# Mutations in a minibinder against POP5

The binder covered a surface of ribonuclease P/MRP protein subunit POP5, from Cicadellidae, formed by a long helix bearing nonpolar side chains and lysines, together with neighbouring strand, loop and helical residues. All structures and binding effects described here were predicted by computation, and none was measured in a laboratory.

Target sequence: MVRFKHRYFTVEIIPDHLPKLESFQINSHELTKGILNCIQELHGDFGVAAVTSGFKAKYCNPATRIGVIRSRHGPHRLVASSLPFMKSLQNKPVMLRTLYTGATLKQCFKFAVAYQKKELMKVWNSLPNNKARDALKNSFMDLSAFQEMELSIKVSTDLNSQTDAAD

Starting binder, with 75 residues and three helices: DPGLIRMLQIIGDIRNMLMNLIEIVEEEGPSPDITVETVREMLRAYRKLNEAVAGFVTSPRGKRVAQEVRDLFNQ

This is the structural model for those sequences.
């Protein structure tokens, strides 16, 4: 069976007047609906019908306000042109900033992890000076090596349920 | 300490991205660019990060911050 081609967007939700440490309470389903409402306002029912099949937020973190959005290839152009005009989510004023557009979900997560690594480095100097700070720095570098190794590795389909030991 | 809380939120976000990838593989199956080995390597890297954070968390300040972060992400 032929798989549909997709495009993925890594986005940042930028609310007006919300302190950085407060969560913007939204889940993936609500983000999906909010973007479709924006498309409705800009392009009417025809616009929503053009994009809705295969359209879904695949990730949304309320604390960091990072999301990953899937669209089918083709209609993604309408999504991409609509996102800058986002005015509100959850009846609160926001902007959506598109950080990255990729052909695969893996590429968008790779970008999001790299983006978060950069944000981590910006706050590094505020950490308490102790032994755990140095260990945390070294683990941060290990995440970089993890990215390098790769989300680009080609198909091996050994699903192993024992790898769920992340506690 | 707002900087430390923010840093642990970011670390938690990376954990959540890893868990989301696992859920996607379970629901939709592996894809050419997201394999079981990809998820396994991400989990290994996250475990090393957790070990480093555990050293920090044993301090009194770190225990308070780690609990606050866990409360935020266990909702």
């Amino acid at each position: 069976m032929v798989r549909f081609k997709h495009r993925y967007f890594t986005v940042e939700i930028i609310p007006d007047h919300l302190p950085k440490l407060e969560s913007f309470q939204i889940n993936s389903h609500e983000l999906t609906k909010g973007i479709l409402n924006c498309i409705q306002e800009l392009h009417g029912d025809f616009g929503v019908a053009a994009v809705t099949s295969g359209f879904k937020a695949k990730y949304c973190n309320p604390a960091t306000r990072i999301g990953v959005i899937r669209s089918r290839h083709g209609p993604h152009r309408l999504v991409a042109s609509s996102l800058p005009f986002m005015k509100s989510l959850q009846n609160k004023p926001v902007m959506l900033r598109t950080l990255y557009t990729g052909a695969t979900l893996k590429q968008c997560f790779k970008f999001a992890v790299a983006y978060q690594k950069k944000e981590l480095m910006k706050v590094w100097n505020s950490l308490p000076n102790n032994k755990a700070r140095d260990a945390l720095k070294n683990s941060f570098m290990d995440l970089s090596a993890f990215q390098e190794m790769e989300l680009s590795i080609k198909v091996s389909t050994d699903l192993n349920s024992q790898t769920d030991a992340a506690d | 300490d707002p900087g430390l809380i923010r840093m642990l939120q970011i670390i938690g976000d990376i954990r959540n991205m890893l868990m989301n990838l696992i859920e996607i593989v379970e629901e939709e199956g592996p894809s050419p660019d997201i394999t079981v080995e990809t998820v396994r390597e991400m989990l290994r890297a996250y475990r090393k990060l957790n070990e480093a954070v555990a050293g920090f968390v044993t301090s009194p300040r770190g225990k308070r911050v780690a609990q606050e972060v866990r409360d935020l992400f266990n909702q």

Binder helix 1 made most of the initial contacts. Each trial mutated the best design so far and was compared with it.

Trial 1. Arg6Val and Ala52Glu changed a helix 1 arginine resting on target Leu21 and a helix 2 alanine grazing target Ser139. Predicted affinity fell sharply. No reliable complex was obtained, so neither the shorter side chain nor the added negative charge could be singled out as the cause.

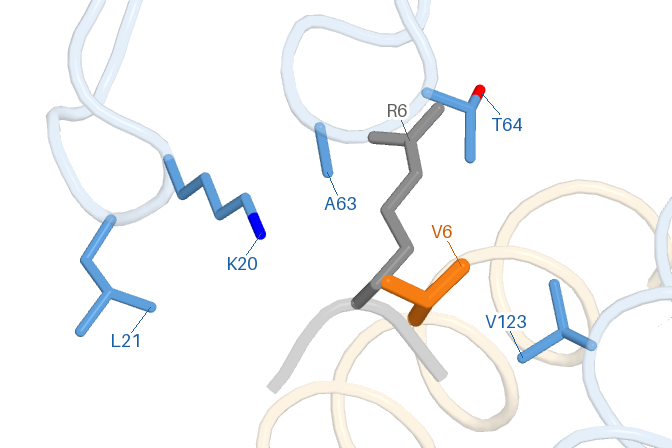
Arg6Val near target Lys20, Leu21 and Val123, with the old side chain gray, the new one orange and target residues blue. The close-ups each come from a single predicted structure, whose polar contacts are dashed; the text follows the consensus of the predictions, so the two can differ.

Trial 2. Asp13Lys replaced a helix 1 aspartate hydrogen-bonded to target Tyr59, Asn61, Thr64 and Gln116. The variant was expected to be a much weaker binder and could not be placed with confidence. A long, positive lysine probably could not replace a compact hydrogen-bond acceptor in this polar cluster.

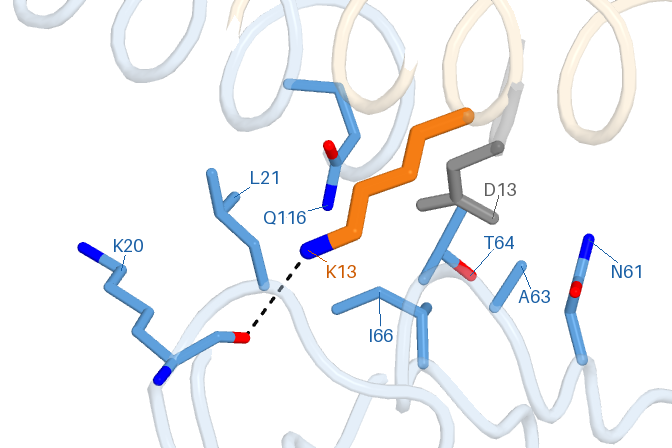
Asp13Lys beside target Asn61, Thr64 and Gln116.

Trial 3. Asn20Glu changed a helix 1 residue that touched target Tyr59 and Phe109 and hydrogen-bonded to the Lys58 backbone, while Arg40Asn changed a helix 2 residue without lasting target contact. Predicted affinity rose, and both mutations were carried forward. In a shifted pose, Glu20 retained only the Phe109 contact and Asn40 stayed free. Binder Met17 reached target Gln116, and binder Leu21 and Ile24 reached target Lys106. This packing may have outweighed the loss of polar links, including the salt bridge from binder Glu28 to target Lys58, but neither mutation was tested alone.

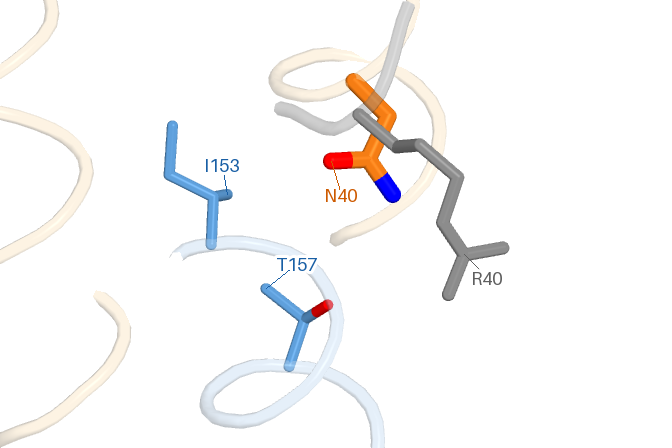
Arg40Asn near target Ile153 and Thr157, with the earlier binder overlaid on the new pose.

Trial 4. Met17Trp enlarged a helix 1 residue nestled among target Tyr59, Phe109, Ala112, Val113 and Gln116. The mutation was predicted to diminish binding greatly. No dependable pose emerged, suggesting that the rigid indole ring was too large for this pocket.

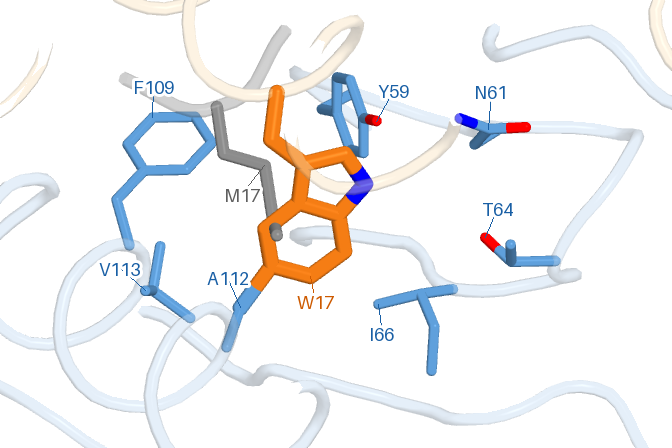
Met17Trp among target Tyr59, Phe109, Ala112 and Val113.

Trial 5. Met17Ile put a branched side chain in place of the same methionine. Predicted affinity fell. Ile17 kept the pocket contacts except target Gln116, and the binder moved, bringing its Val53 and Phe56 against target Phe140 and Ser139, respectively. Taken with the tryptophan result, this suggested that the pocket suited a slender, flexible chain.

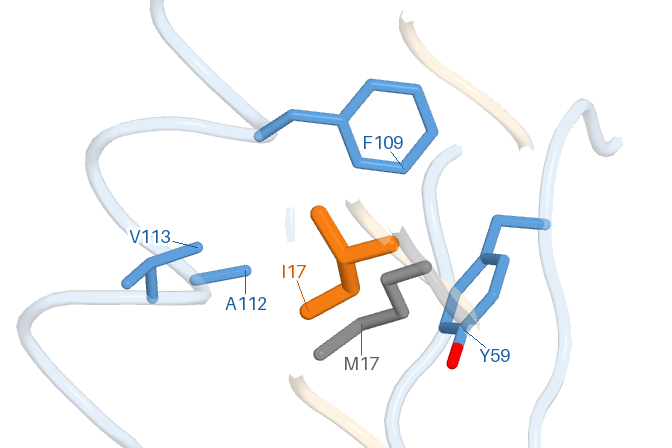
Met17Ile with target Tyr59, Phe109, Ala112 and Val113, overlaid in the new pose.

Trial 6. Ile24Asn altered a helix 1 residue lying against target Leu105, Lys106 and Phe109. It came with Phe56Val in helix 2, where the phenylalanine touched target Leu136 and made a backbone hydrogen bond to target Ser139. The pair was expected to give a far weaker binder. The complex was too uncertain to interpret, although either mutation could have removed useful nonpolar packing.

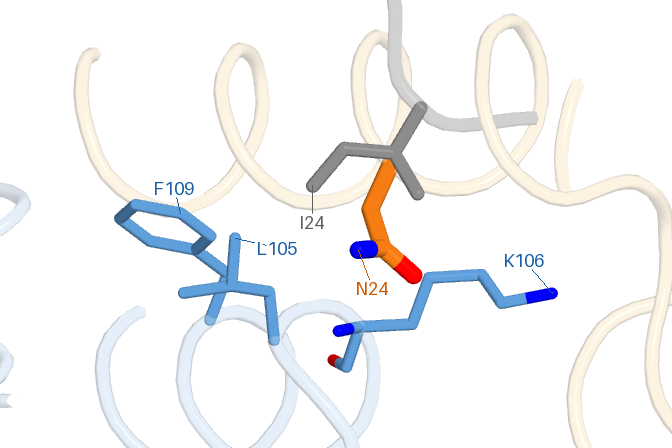
Ile24Asn by target Leu105, Lys106 and Phe109, with the variant overlaid on the earlier pose.

Trial 7. Ile10Met changed a helix 1 residue seated against target Gln116, Glu119 and Leu120. Predicted affinity dropped steeply, and the binder had no well-defined position. Since both side chains are nonpolar, the compact, branched shape of isoleucine probably mattered here.

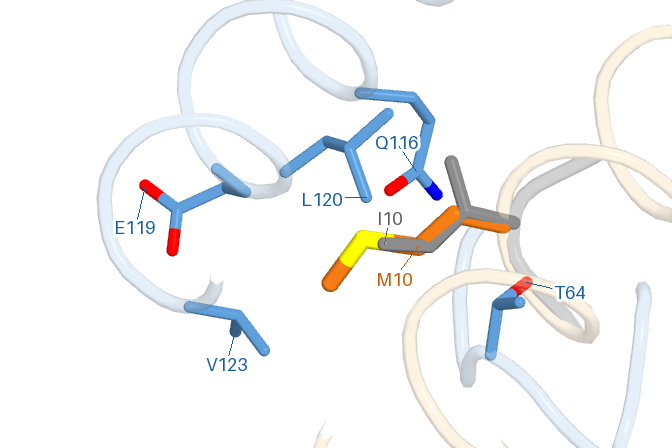
Ile10Met against target Gln116, Glu119 and Leu120.

Trial 8. Arg15Pro in helix 1 and Gln75Glu at the C-terminus replaced residues with no persistent target contact. Together they were predicted to diminish binding severely. No trustworthy complex was modelled. Proline lacks the backbone hydrogen-bond donor that a helix needs and may have distorted helix 1, though its effect was not isolated.

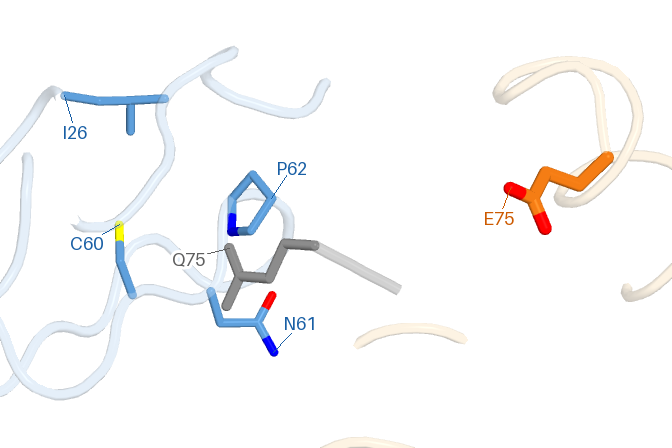
Gln75Glu near target Cys60, Asn61 and Pro62, overlaid in the earlier pose.

Trial 9. Glu20Phe replaced the helix 1 glutamate that leaned on target Phe109. The variant was expected to be a weaker binder. Phe20 touched both target Tyr59 and Phe109 in an altered pose, so the extra contact did not explain the result. A negative charge may have been better suited to this lysine-rich region.

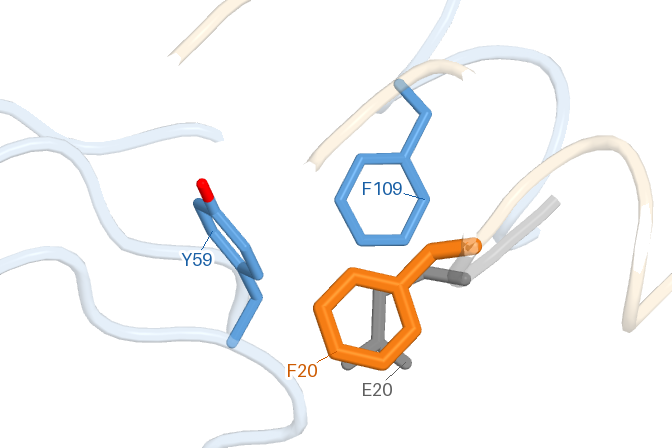
Glu20Phe beside target Tyr59 and Phe109, overlaid in the new pose.

Trial 10. Leu4Ile changed a helix 1 residue in contact with target Leu136, and Pro30Leu changed a loop residue that brushed target Lys106. Predicted affinity fell by a large margin. The binder shifted and its Val39 met target Ile153, but Ile4 only skimmed target Leu127 and Leu136, as Leu30 did target Thr157. Looser packing at position 4 or a more flexible loop could have been responsible.

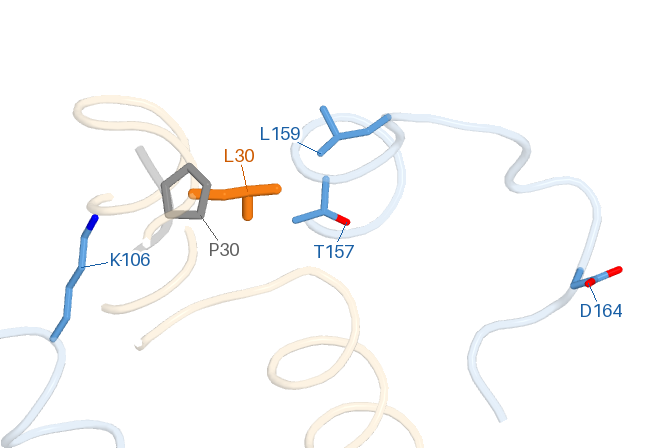
Pro30Leu near target Lys106 and Thr157.

Trial 11. Ala45Ser added a hydroxyl to a helix 2 residue that had no stable target contact. The mutation was predicted to boost binding greatly and was carried forward. Ser45 likewise made no lasting contact, but the pose changed. Binder Leu4 met target Leu127, binder Glu20 met target Tyr59, and binder Asp33 exchanged a hydrogen bond to target Gln107 for a salt bridge with Lys110. Binder Met7 left target Leu136. The benefit appeared indirect, and the contacts did not show how serine produced it.

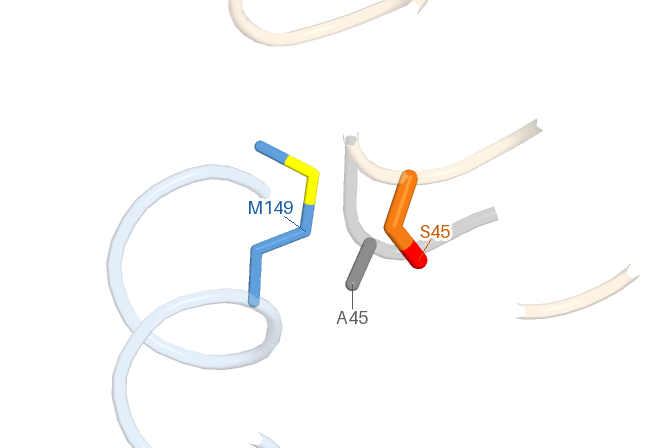
Ala45Ser near target Met149, overlaid in the new pose.

Trial 12. Leu21Ile reshaped a binder helix 1 residue lying on target Lys106 and Phe109. A much weaker binder was expected. Ile21 kept only Phe109, and the salt bridge from binder Asp33 to target Lys110 disappeared as the pose moved, although new contacts formed with target Lys106, Leu136 and Met149. Branching nearer the backbone probably reduced the side chain's reach across the target helix.

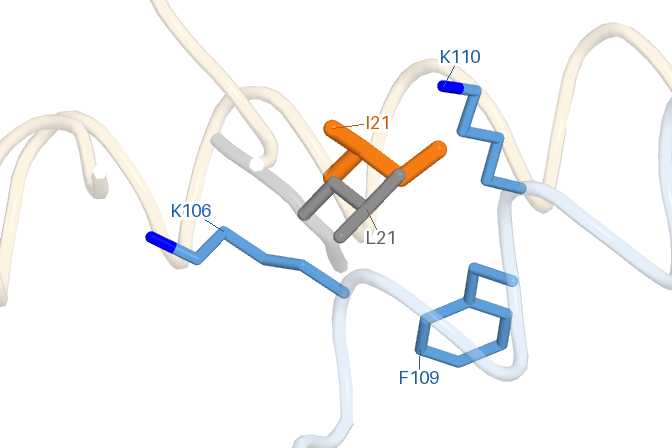
Leu21Ile against target Lys106, Phe109 and Lys110.

Trial 13. Arg61Phe replaced a helix 3 arginine in marginal contact with target Ala135, Asn138 and Ser139. Predicted affinity fell. Phe61 found no steady partner, and the repositioned binder gained some contacts but lost the Asp33 salt bridge and the packing of its Leu4 and Arg6 on target Leu127 and Val123. The cost may have come from this rearrangement.

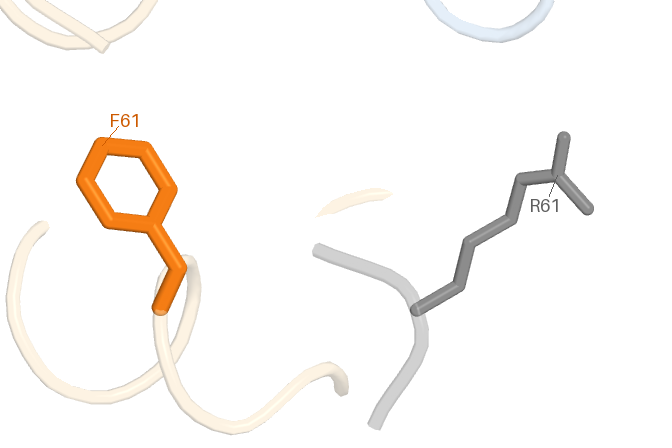
Arg61Phe overlaid in the new pose, with no target residue close enough to draw.

Trial 14. Phe56Leu changed the helix 2 residue then resting on target Ala135 and Leu136, and Arg61Glu reversed the charge of the same peripheral arginine. The combination was predicted to diminish binding. Leu56 moved to target Trp124, Glu61 made no lasting contact, and the Asp33 salt bridge was again lost. New packing by binder Met42 on target Lys110 and Val113 apparently did not compensate, and the share of each mutation remained unknown.

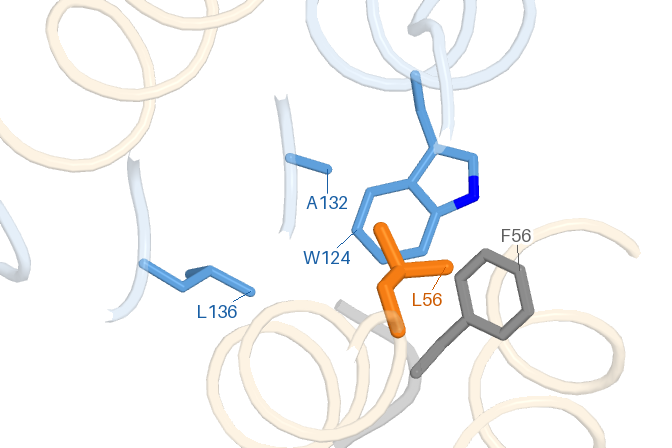
Phe56Leu near target Trp124, Ala132 and Leu136, overlaid in the new pose.

Trial 15. Arg6Phe, Asp33Ala and Leu49Met were made together. Binder Arg6 had touched target Leu21 and Val123 and hydrogen-bonded to the Ala63 backbone, binder Asp33 had paired with target Lys110, and binder Leu49 had touched target Met149. Predicted affinity fell sharply. In the shifted complex, Phe6 retained only target Val123, Ala33 hardly reached target Lys110, and Met49 lay on target Lys117. Losing the hydrogen bond and salt bridge was a plausible cause, but the three effects could not be separated.

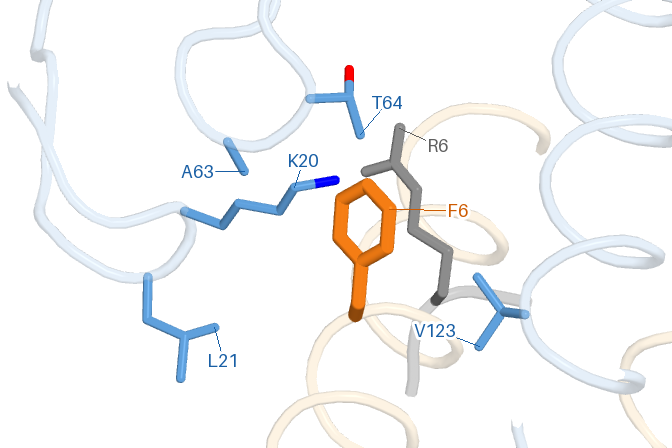
Arg6Phe beside target Leu21, Ala63 and Val123.

Trial 16. Leu21Ile, at the binder residue touching target Lys106 and Phe109, was combined with Tyr46Ile, at a helix 2 residue touching target Lys117. The variant was expected to bind far more weakly. The pose shifted, Ile21 again lost Lys106, and Ile46 had no steady partner. The result for Leu21Ile alone suggested that it could account for the fall.

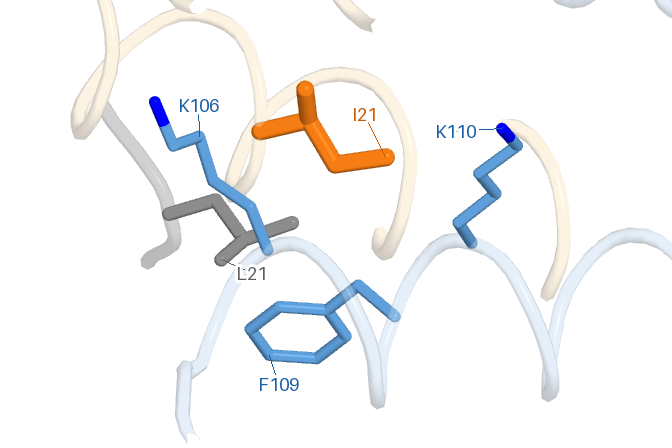
Leu21Ile with target Lys106, Phe109 and Lys110.

Trial 17. Ile34Leu changed a loop residue lying on target Lys106 and Lys110, Asn40Arg restored the original arginine at a position without stable contact, and Tyr46Leu replaced the tyrosine on target Lys117. Predicted affinity rose, and all three mutations were kept. Leu34 held both lysines and added target Met149, Arg40 remained free, and Leu46 grazed target Leu143. Binder Ile14 and Leu18 now reached target Phe146, while target Phe140 exchanged binder Ala52 for Met7. Broader nonpolar packing probably helped, although no single mutation could be credited.

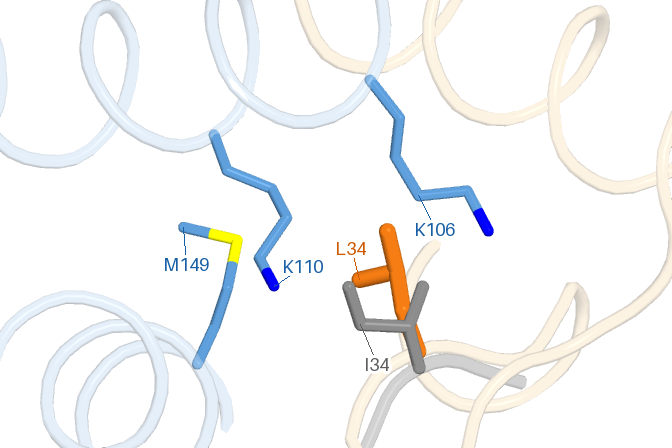
Ile34Leu with target Lys106, Lys110 and Met149, overlaid in the new pose.

Trial 18. Ile14Tyr enlarged a helix 1 residue touching target Gln116 and Phe146, and Glu41Met replaced a helix 2 residue touching target Ala145. The pair was predicted to diminish binding. Tyr14 instead met target Val113, Lys117 and Leu143, and Met41 met target Phe146. Binder Ile5 and Arg6 lost target Leu21, and Arg6 also lost its hydrogen bond to the target Lys20 backbone. Accommodating the new side chains may have loosened the start of helix 1.

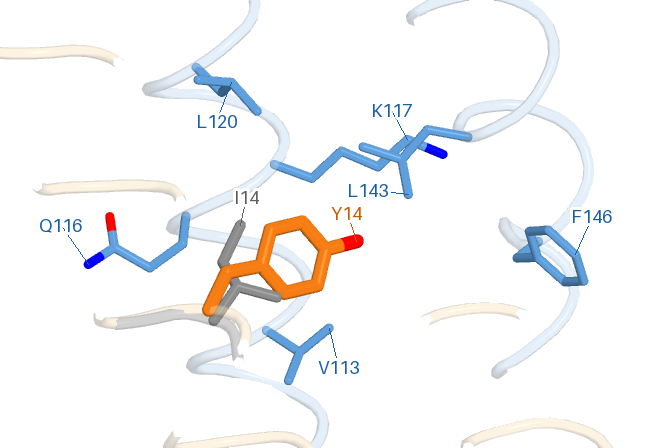
Ile14Tyr among target Val113, Gln116, Lys117, Leu143 and Phe146.

The best design overall came from trial 17 and was expected to be a much stronger binder than the start. It carried Asn20Glu, Ile34Leu, Ala45Ser and Tyr46Leu, with position 40 back at arginine, and its interface was predicted with confidence.

Final binder sequence: DPGLIRMLQIIGDIRNMLMELIEIVEEEGPSPDLTVETVREMLRSLRKLNEAVAGFVTSPRGKRVAQEVRDLFNQ

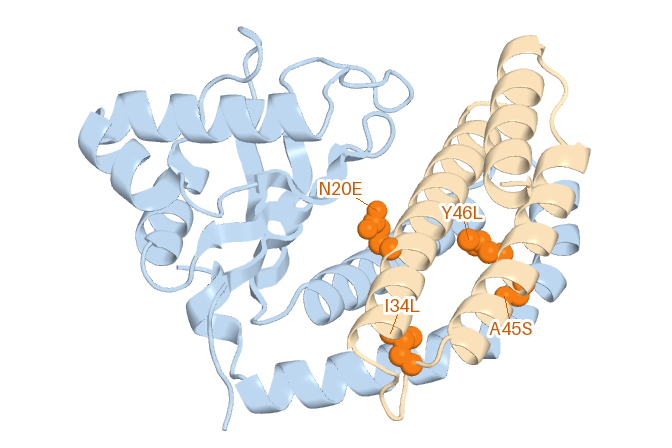
The final complex, with the target pale blue, the binder pale orange and side chains that differ from the start as orange spheres.

Against this target, the predictions favored a binder whose helix 1 carried the interface with closely fitted side chains. These were a branched Ile10 against target Gln116, Glu119 and Leu120, a flexible Met17 between target Tyr59 and Phe109, and a leucine at binder position 21 spanning target Lys106 and Phe109. Binder Asp13 supplied a short hydrogen-bond acceptor for the cluster around target Asn61, Thr64 and Gln116. Glutamate was preferred to phenylalanine at binder position 20, serine to alanine at 45, and arginine to phenylalanine at 61.

With less certainty, because the mutations came in groups, the predictions favored nonpolar packing by binder Ile14, Ile24, Leu34 and Phe56, hydrogen bonding from binder Arg6 to the target backbone, and a salt bridge from binder Asp33 to target Lys110. They disfavored a positive charge at binder position 13, a bulky ring at 17, branching near the backbone at 17 or 21, methionine at 10 and, probably, proline within helix 1.